Scientist: The target is a tetratrico peptide repeat group 5 domain-containing protein from Bordetella genomosp. 9.

Target sequence: MNSTSGTALSGESVELLHTLAFLSVQNGRPHEAVSLLEAADRFGKCDARALTLLSLAQLRAGFASRAFSTLQRVDPSPAQRRTYQVVLAQILVALGRREEAHAAIRRAGAPKLALTGRTGTSQSI

Starting nanobody, numbered sequentially: QVQLQESGGGLVQAGGSLRLSCAASGSNAGNSIMGWYRQAPGKQREFVAISLGGIIVYAGSVKGRFTISRDNAKNTVYLQMNSLEPEDTAVYYCNVVNLLMDYWGQGTQVTVSA

The predicted pose of the binder on its target:
């Protein structure tokens, strides 16, 4: 169990919840996904992946400002950085924040910072 | 769930043109981000062009020479490549991000000879 508060959810239950919410958004029922994920969020059960999905569901349900606020709470891992920027860009488009959306799209396309690029191969020895 | 098939690669002389196509099949939402990436031998994969919600972003090295476009009725994204240079030689990959899922095609080889 990796929960931080009152209601215990197993890893299997969290994965099922995420899958149900994802399928609800995919099937054009974003309000159902919002209801499910906001309830889980109130109990501290949403990790970065679930909060990102919640943000997208809120956007698809027509809650663009709420989606933006939810996404600001996400601390994406390096592996999630690209998906985070894609969701952010979609929210910014919906909010009419075109220049910021353009910047987010550019960040989604940019390569990761090379953590190993400092290993000195460009310097003479 | 989404399958991507690139086509249109090949061998072309410098200064020539090619048009790449990427057809998406399976479950697809029309609000997906679609784009093109490329990977030259011995280099990291790099961004070429991305399209989302009427916004298009190009890598600086291809701006003015390459044009991305979409046919939503066919779920197909195109990359028109003009004024090709030997440095454009790479495997070109189609990319779709839909509902947090990141889909990649198999790639199509583009070779630009001097």

Colleague: All structures and binding outcomes here are model predictions, not measurements.

Scientist: What does G30S+I55V do? The binder's G30 in CDR1 makes no steady contact, while I55 in CDR2 rests against target R98 and H102.

Colleague: It ranks about level, so the starting design remains the template. The pose shifts, S30 stays unengaged, and valine keeps both contacts while reaching target I105. A smaller branched side chain seems adequate.

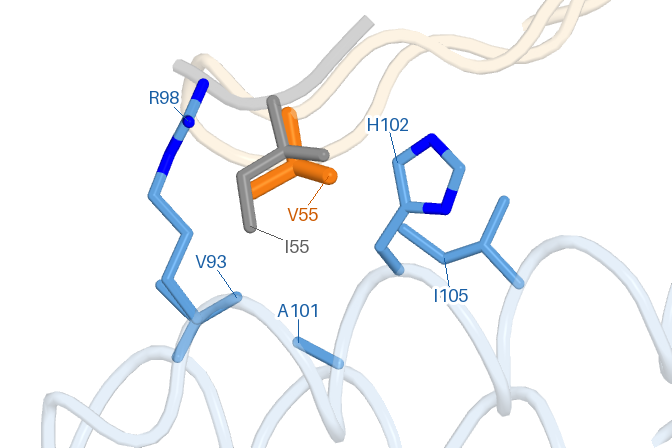
I55V near target R98, H102 and I105, with the old side chain gray, the new one orange and target residues blue. Each close-up shows one of several predicted models, with close polar atoms joined by dashes; the text follows the consensus of the predictions, so the two can differ.

Scientist: And G53K+M101I? G53 in CDR2 grazes target V93, and M101 in CDR3 has no steady partner.

Colleague: The modelled interface improves, making this the template. K53 only brushes target V93 and R98, while I101 settles against F22 and S124. That added hydrophobic contact may explain the gain, though neither substitution is isolated.

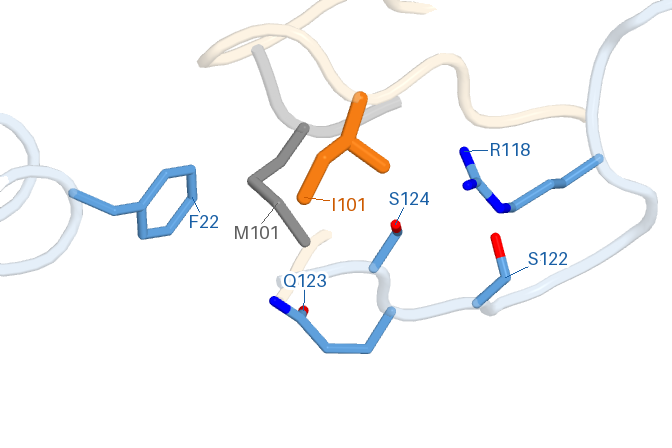
M101I beside target F22 and S124.

Scientist: In CDR3, N95 hydrogen-bonds to target R82, and D102 forms a salt bridge with it. What about N95S+D102N?

Colleague: That mutant ranks worse. Both new residues hydrogen-bond to R82, but the salt bridge is gone. A neutral amide probably cannot replace the carboxylate's attraction to arginine.

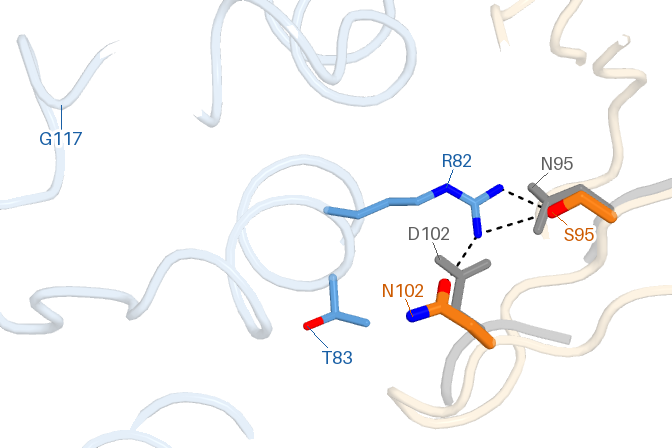
N95S and D102N around target R82.

Scientist: How does I55T+N95D fare? I55 now touches target R98, H102 and I105, and N95 has its bond to R82.

Colleague: It comes out behind in the prediction. D95 gains a salt bridge to R82 and T55 a hydrogen bond to H102, but the pose shifts, separating binder I33 from target V86 and binder L52 from Q90. The lost packing may outweigh the polar gains.

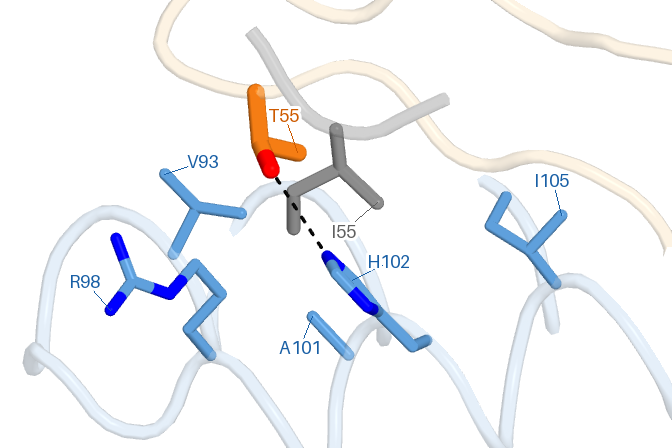
I55T near target R98, H102 and I105.

Scientist: Next is I55Y+I101Y, replacing the isoleucines against target R98, H102 and I105, and against F22 and S124.

Colleague: The modelled interface deteriorates sharply. Y101 keeps its partners, but Y55 leaves H102 and I105 for V93 and R98. In the shifted pose, binder L52 also loses I105. The ring at 55 may be too bulky.

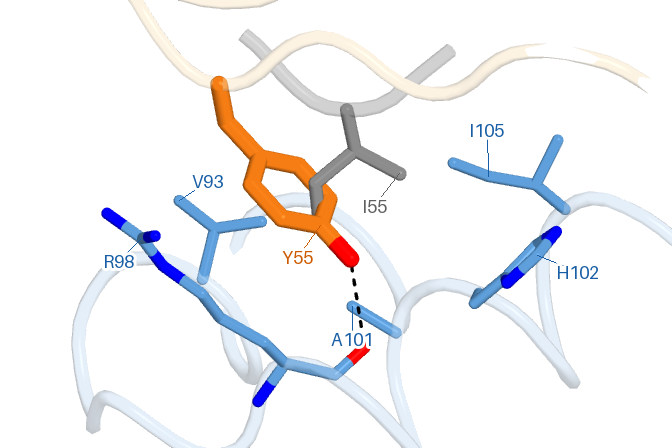
I55Y among target V93, R98, H102 and I105.

Scientist: What happens with L100G? This CDR3 leucine nestles against the target's helical T52, L53 and L56.

Colleague: It is predicted to impair binding. Glycine only skims target L56, T83 and V87, and the pose moves. The leucine probably serves as a hydrophobic anchor.

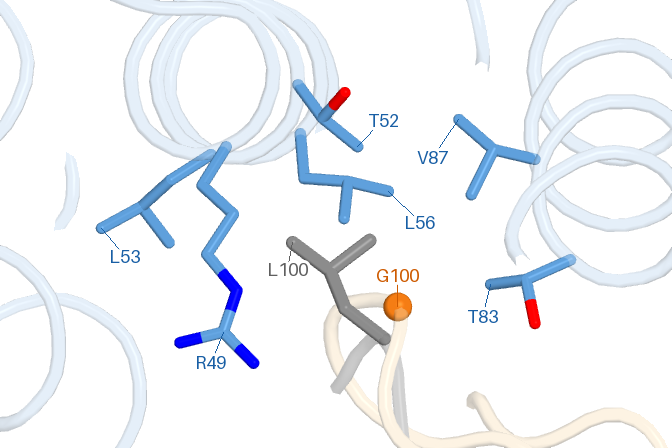
L100G near target T52, L53 and L56.

Scientist: And A29L+L99D? A29 in CDR1 has no steady contact, and L99 in CDR3 lies against target F22 and Q26.

Colleague: This mutant is superior by the score and becomes the template. L29 stays unengaged, while D99 forms a salt bridge with target R60. Binder F47 and Y58 also pick up target R106. The charge pair is a plausible cause, though L29 could contribute indirectly.

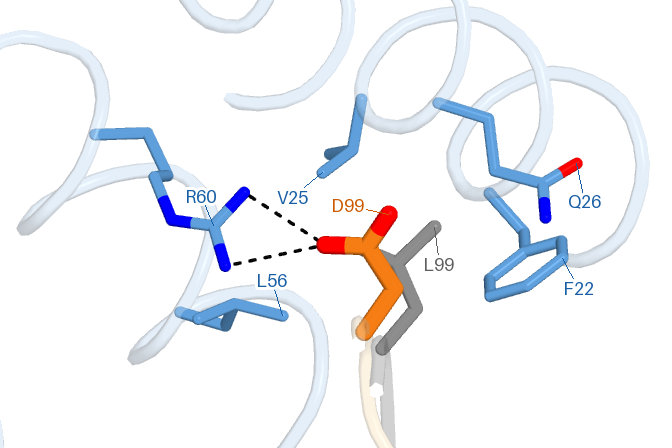
L99D near target F22, Q26 and R60.

Scientist: What of K53Y+D99V? K53 leans on target V93, and D99 holds that bridge to R60.

Colleague: It ranks far worse. Y53 hardly reaches V93, V99 touches target F22, V25 and Q26, and the pose shifts. Nonpolar contact at 99 seems a poor exchange for the bridge, though tyrosine may share the blame.

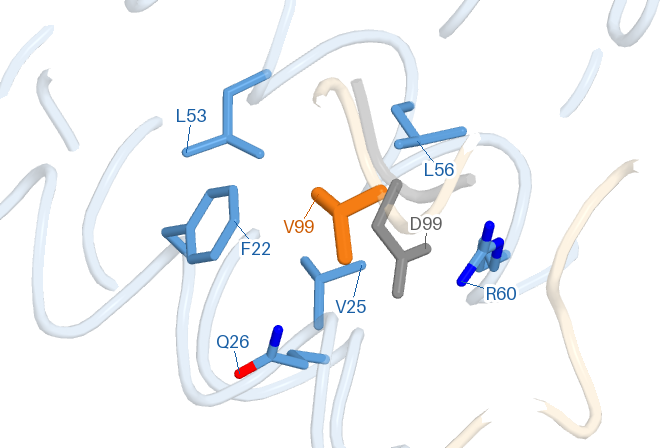
D99V near target F22, V25, Q26 and R60.

Scientist: Then I50V+L100Q. I50 in CDR2 touches target I105, and L100 sits against target T52, L53 and L56.

Colleague: The prediction puts it far behind. V50 retains I105, while Q100 keeps target L53 and L56 but trades T52 for T83. A polar amide probably suits this leucine-lined patch poorly.

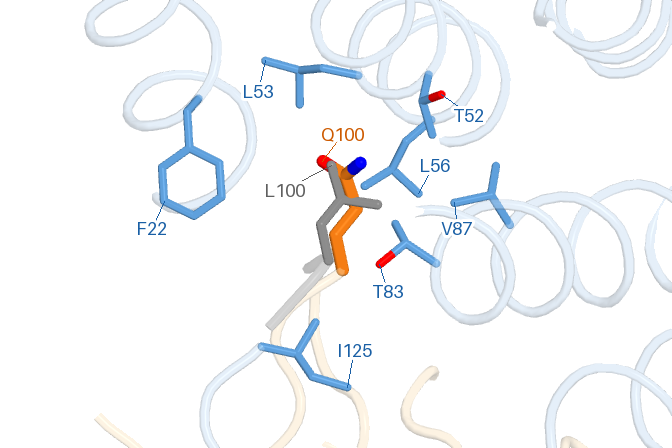
L100Q among target T52, L53, L56 and T83.

Scientist: How about L52I+Y58R in CDR2? Binder L52 contacts target A89, Q90 and I105, and Y58 makes a backbone hydrogen bond to R106.

Colleague: It is inferior by the score. I52 loses A89, R58 has no steady partner, and binder F47 loses R106. Altered branching at 52 or repulsion between the arginines could be responsible.

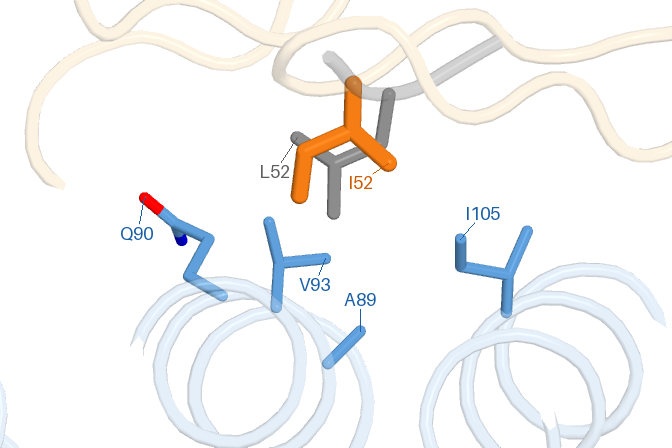
L52I near target A89, Q90 and I105.

Scientist: And I55G+V57I? Both CDR2 residues touch target H102 and I105, with I55 also reaching R98 and V57 reaching R106.

Colleague: The ranking hardly moves, and the template stays. G55 just brushes target V93 and R98, while I57 meets A101 and H102 in a shifted pose. New contacts elsewhere may compensate, so a side chain at 55 seems dispensable here.

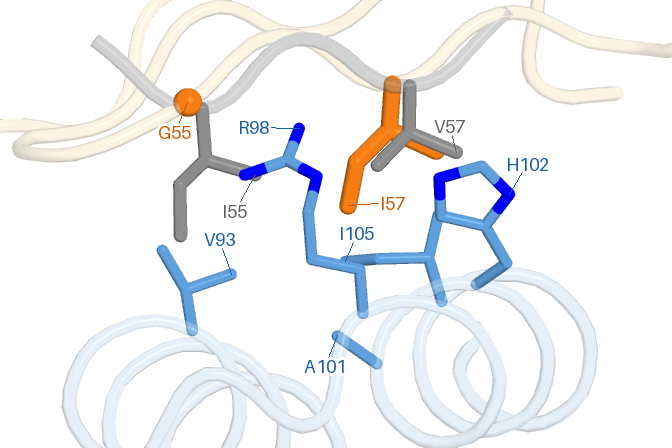
I55G and V57I near target R98, A101 and H102, with the old binder laid onto the new pose.

Scientist: What does G54D do? This CDR2 glycine is only fleetingly in touch with target R98.

Colleague: It ties with the template and is not kept. D54 forms a salt bridge to R98, while binder K53 loses V93. Those effects may cancel, so an extra bridge is no guarantee of progress.

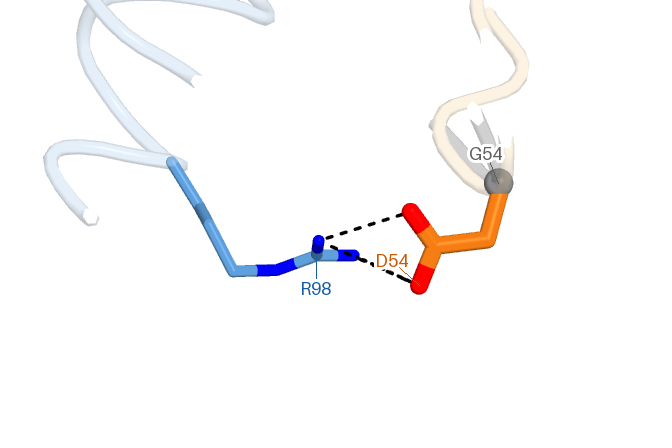
G54D beside target R98.

Scientist: What about L52Y+D102Q? Binder L52 rests on target A89, Q90 and I105, and D102 pairs with R82.

Colleague: It ranks much worse, in a different pose altogether. Y52 lands on target L20, E32 and L36, and Q102 on T7, L9 and S13. Added bulk, lost charge or both may disfavor the original site.

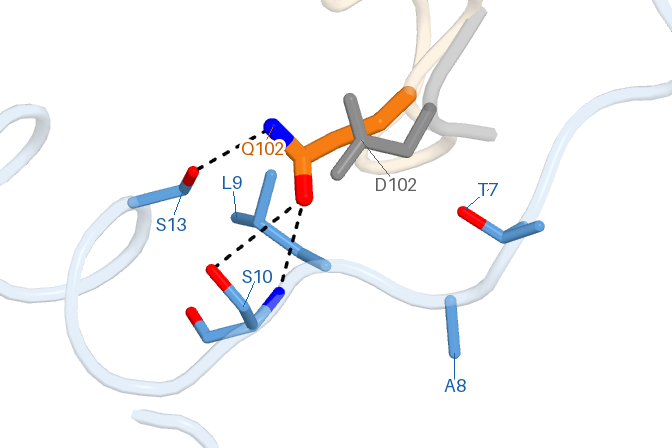
D102Q near target T7, L9 and S13, with the old binder laid onto the new pose.

Scientist: And I33L? This CDR1 isoleucine touches target V86.

Colleague: It is predicted to improve binding and becomes the template. Leucine keeps V86, binder N31 gains a backbone hydrogen bond to target Q90, and I55 reaches A101, though some packing elsewhere is lost. Leucine's shape may seat the loop better, but the contacts don't settle it.

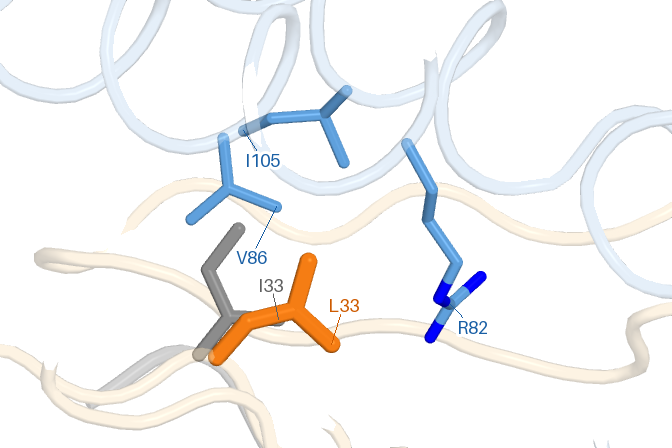
I33L beside target V86.

Scientist: How does N95I+D99E compare? N95 hydrogen-bonds to target R82, while D99 touches F22 and bridges to R60.

Colleague: The modelled interface is about as good, so the template stands. I95 lies against R82, and E99 keeps its partners while adding target Q26. Either acid seems to serve at 99, and the hydrogen bond at 95 looks replaceable.

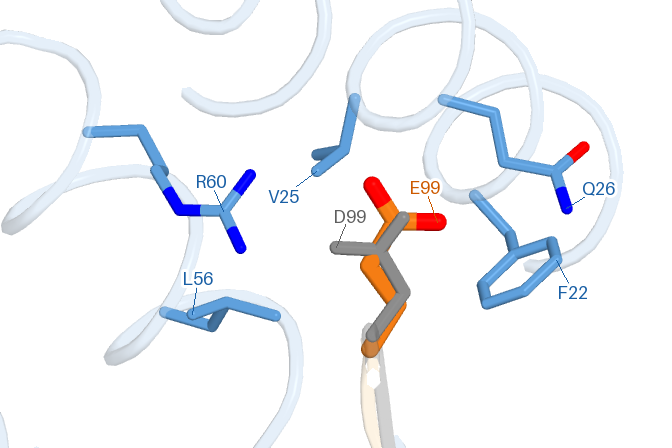
D99E near target F22, Q26 and R60.

Scientist: What about K53N+D102K? K53 contacts target V93, and D102 binds R82 and S122.

Colleague: It falls far behind in the prediction. N53 retains V93, but K102 leaves both partners for target T83 and the A79 backbone. Repulsion between lysine and R82 is the likely reason.

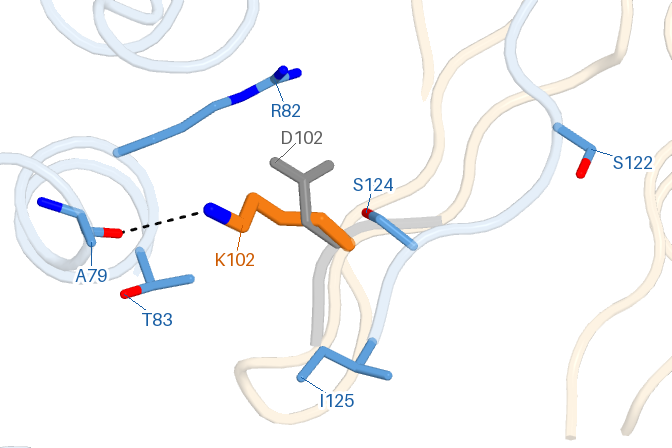
D102K near target A79, R82 and T83.

Scientist: And D99G+I101F? D99 engages target F22 and R60, and I101 touches F22 and I125.

Colleague: The modelled interface deteriorates. G99 merely grazes target L56, F101 loses I125, and binder N31 loses its bond to Q90. The missing R60 bridge probably matters, though the ring may also fit poorly.

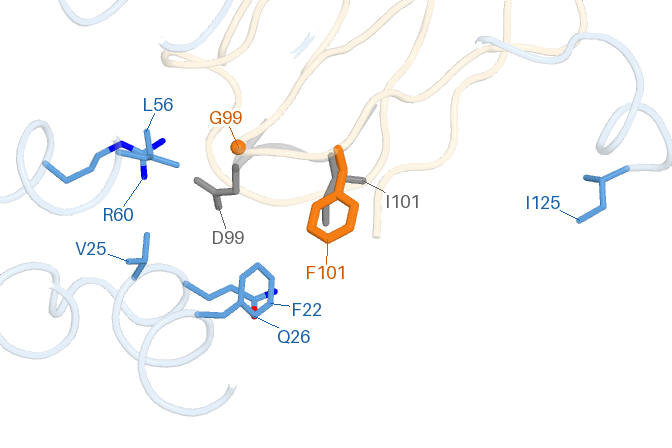
D99G and I101F near target F22, R60 and I125.

Scientist: Which design is best overall?

Colleague: The one carrying A29L+I33L+G53K+L99D+M101I. It ranks far better than the start, with a confidently predicted interface.

Its sequence is: QVQLQESGGGLVQAGGSLRLSCAASGSNLGNSLMGWYRQAPGKQREFVAISLKGIIVYAGSVKGRFTISRDNAKNTVYLQMNSLEPEDTAVYYCNVVNDLIDYWGQGTQVTVSA

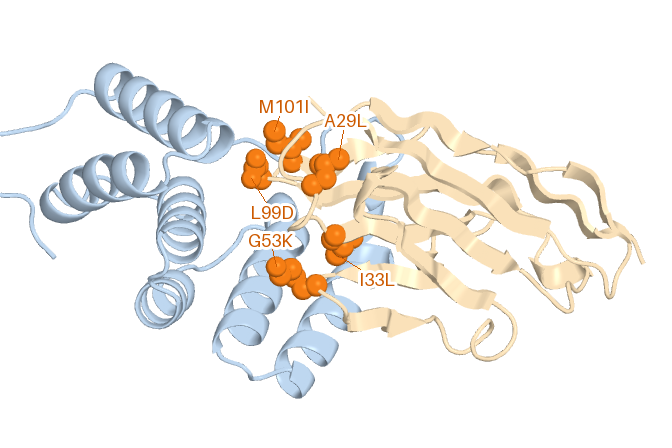
The final complex, with the target pale blue, the binder pale orange and substituted side chains as orange spheres.

Scientist: So what does this target want from a binder?

Colleague: The predictions favor acidic residues at binder positions 99 and 102, facing target R60 and R82, with leucine 100 against target T52, L53 and L56. They also favor leucine 33 on target V86 and, less certainly, isoleucine 101 by F22. Aliphatic residues at binder 50, 52 and 57 cover target I105, while 55 and 95 allow some variation.

They disfavor glycine or glutamine at 100, removing either acid, and aromatic rings at 52, 53, 55 or 101. Most of those warnings come from paired substitutions, so the blame on any single position remains an inference.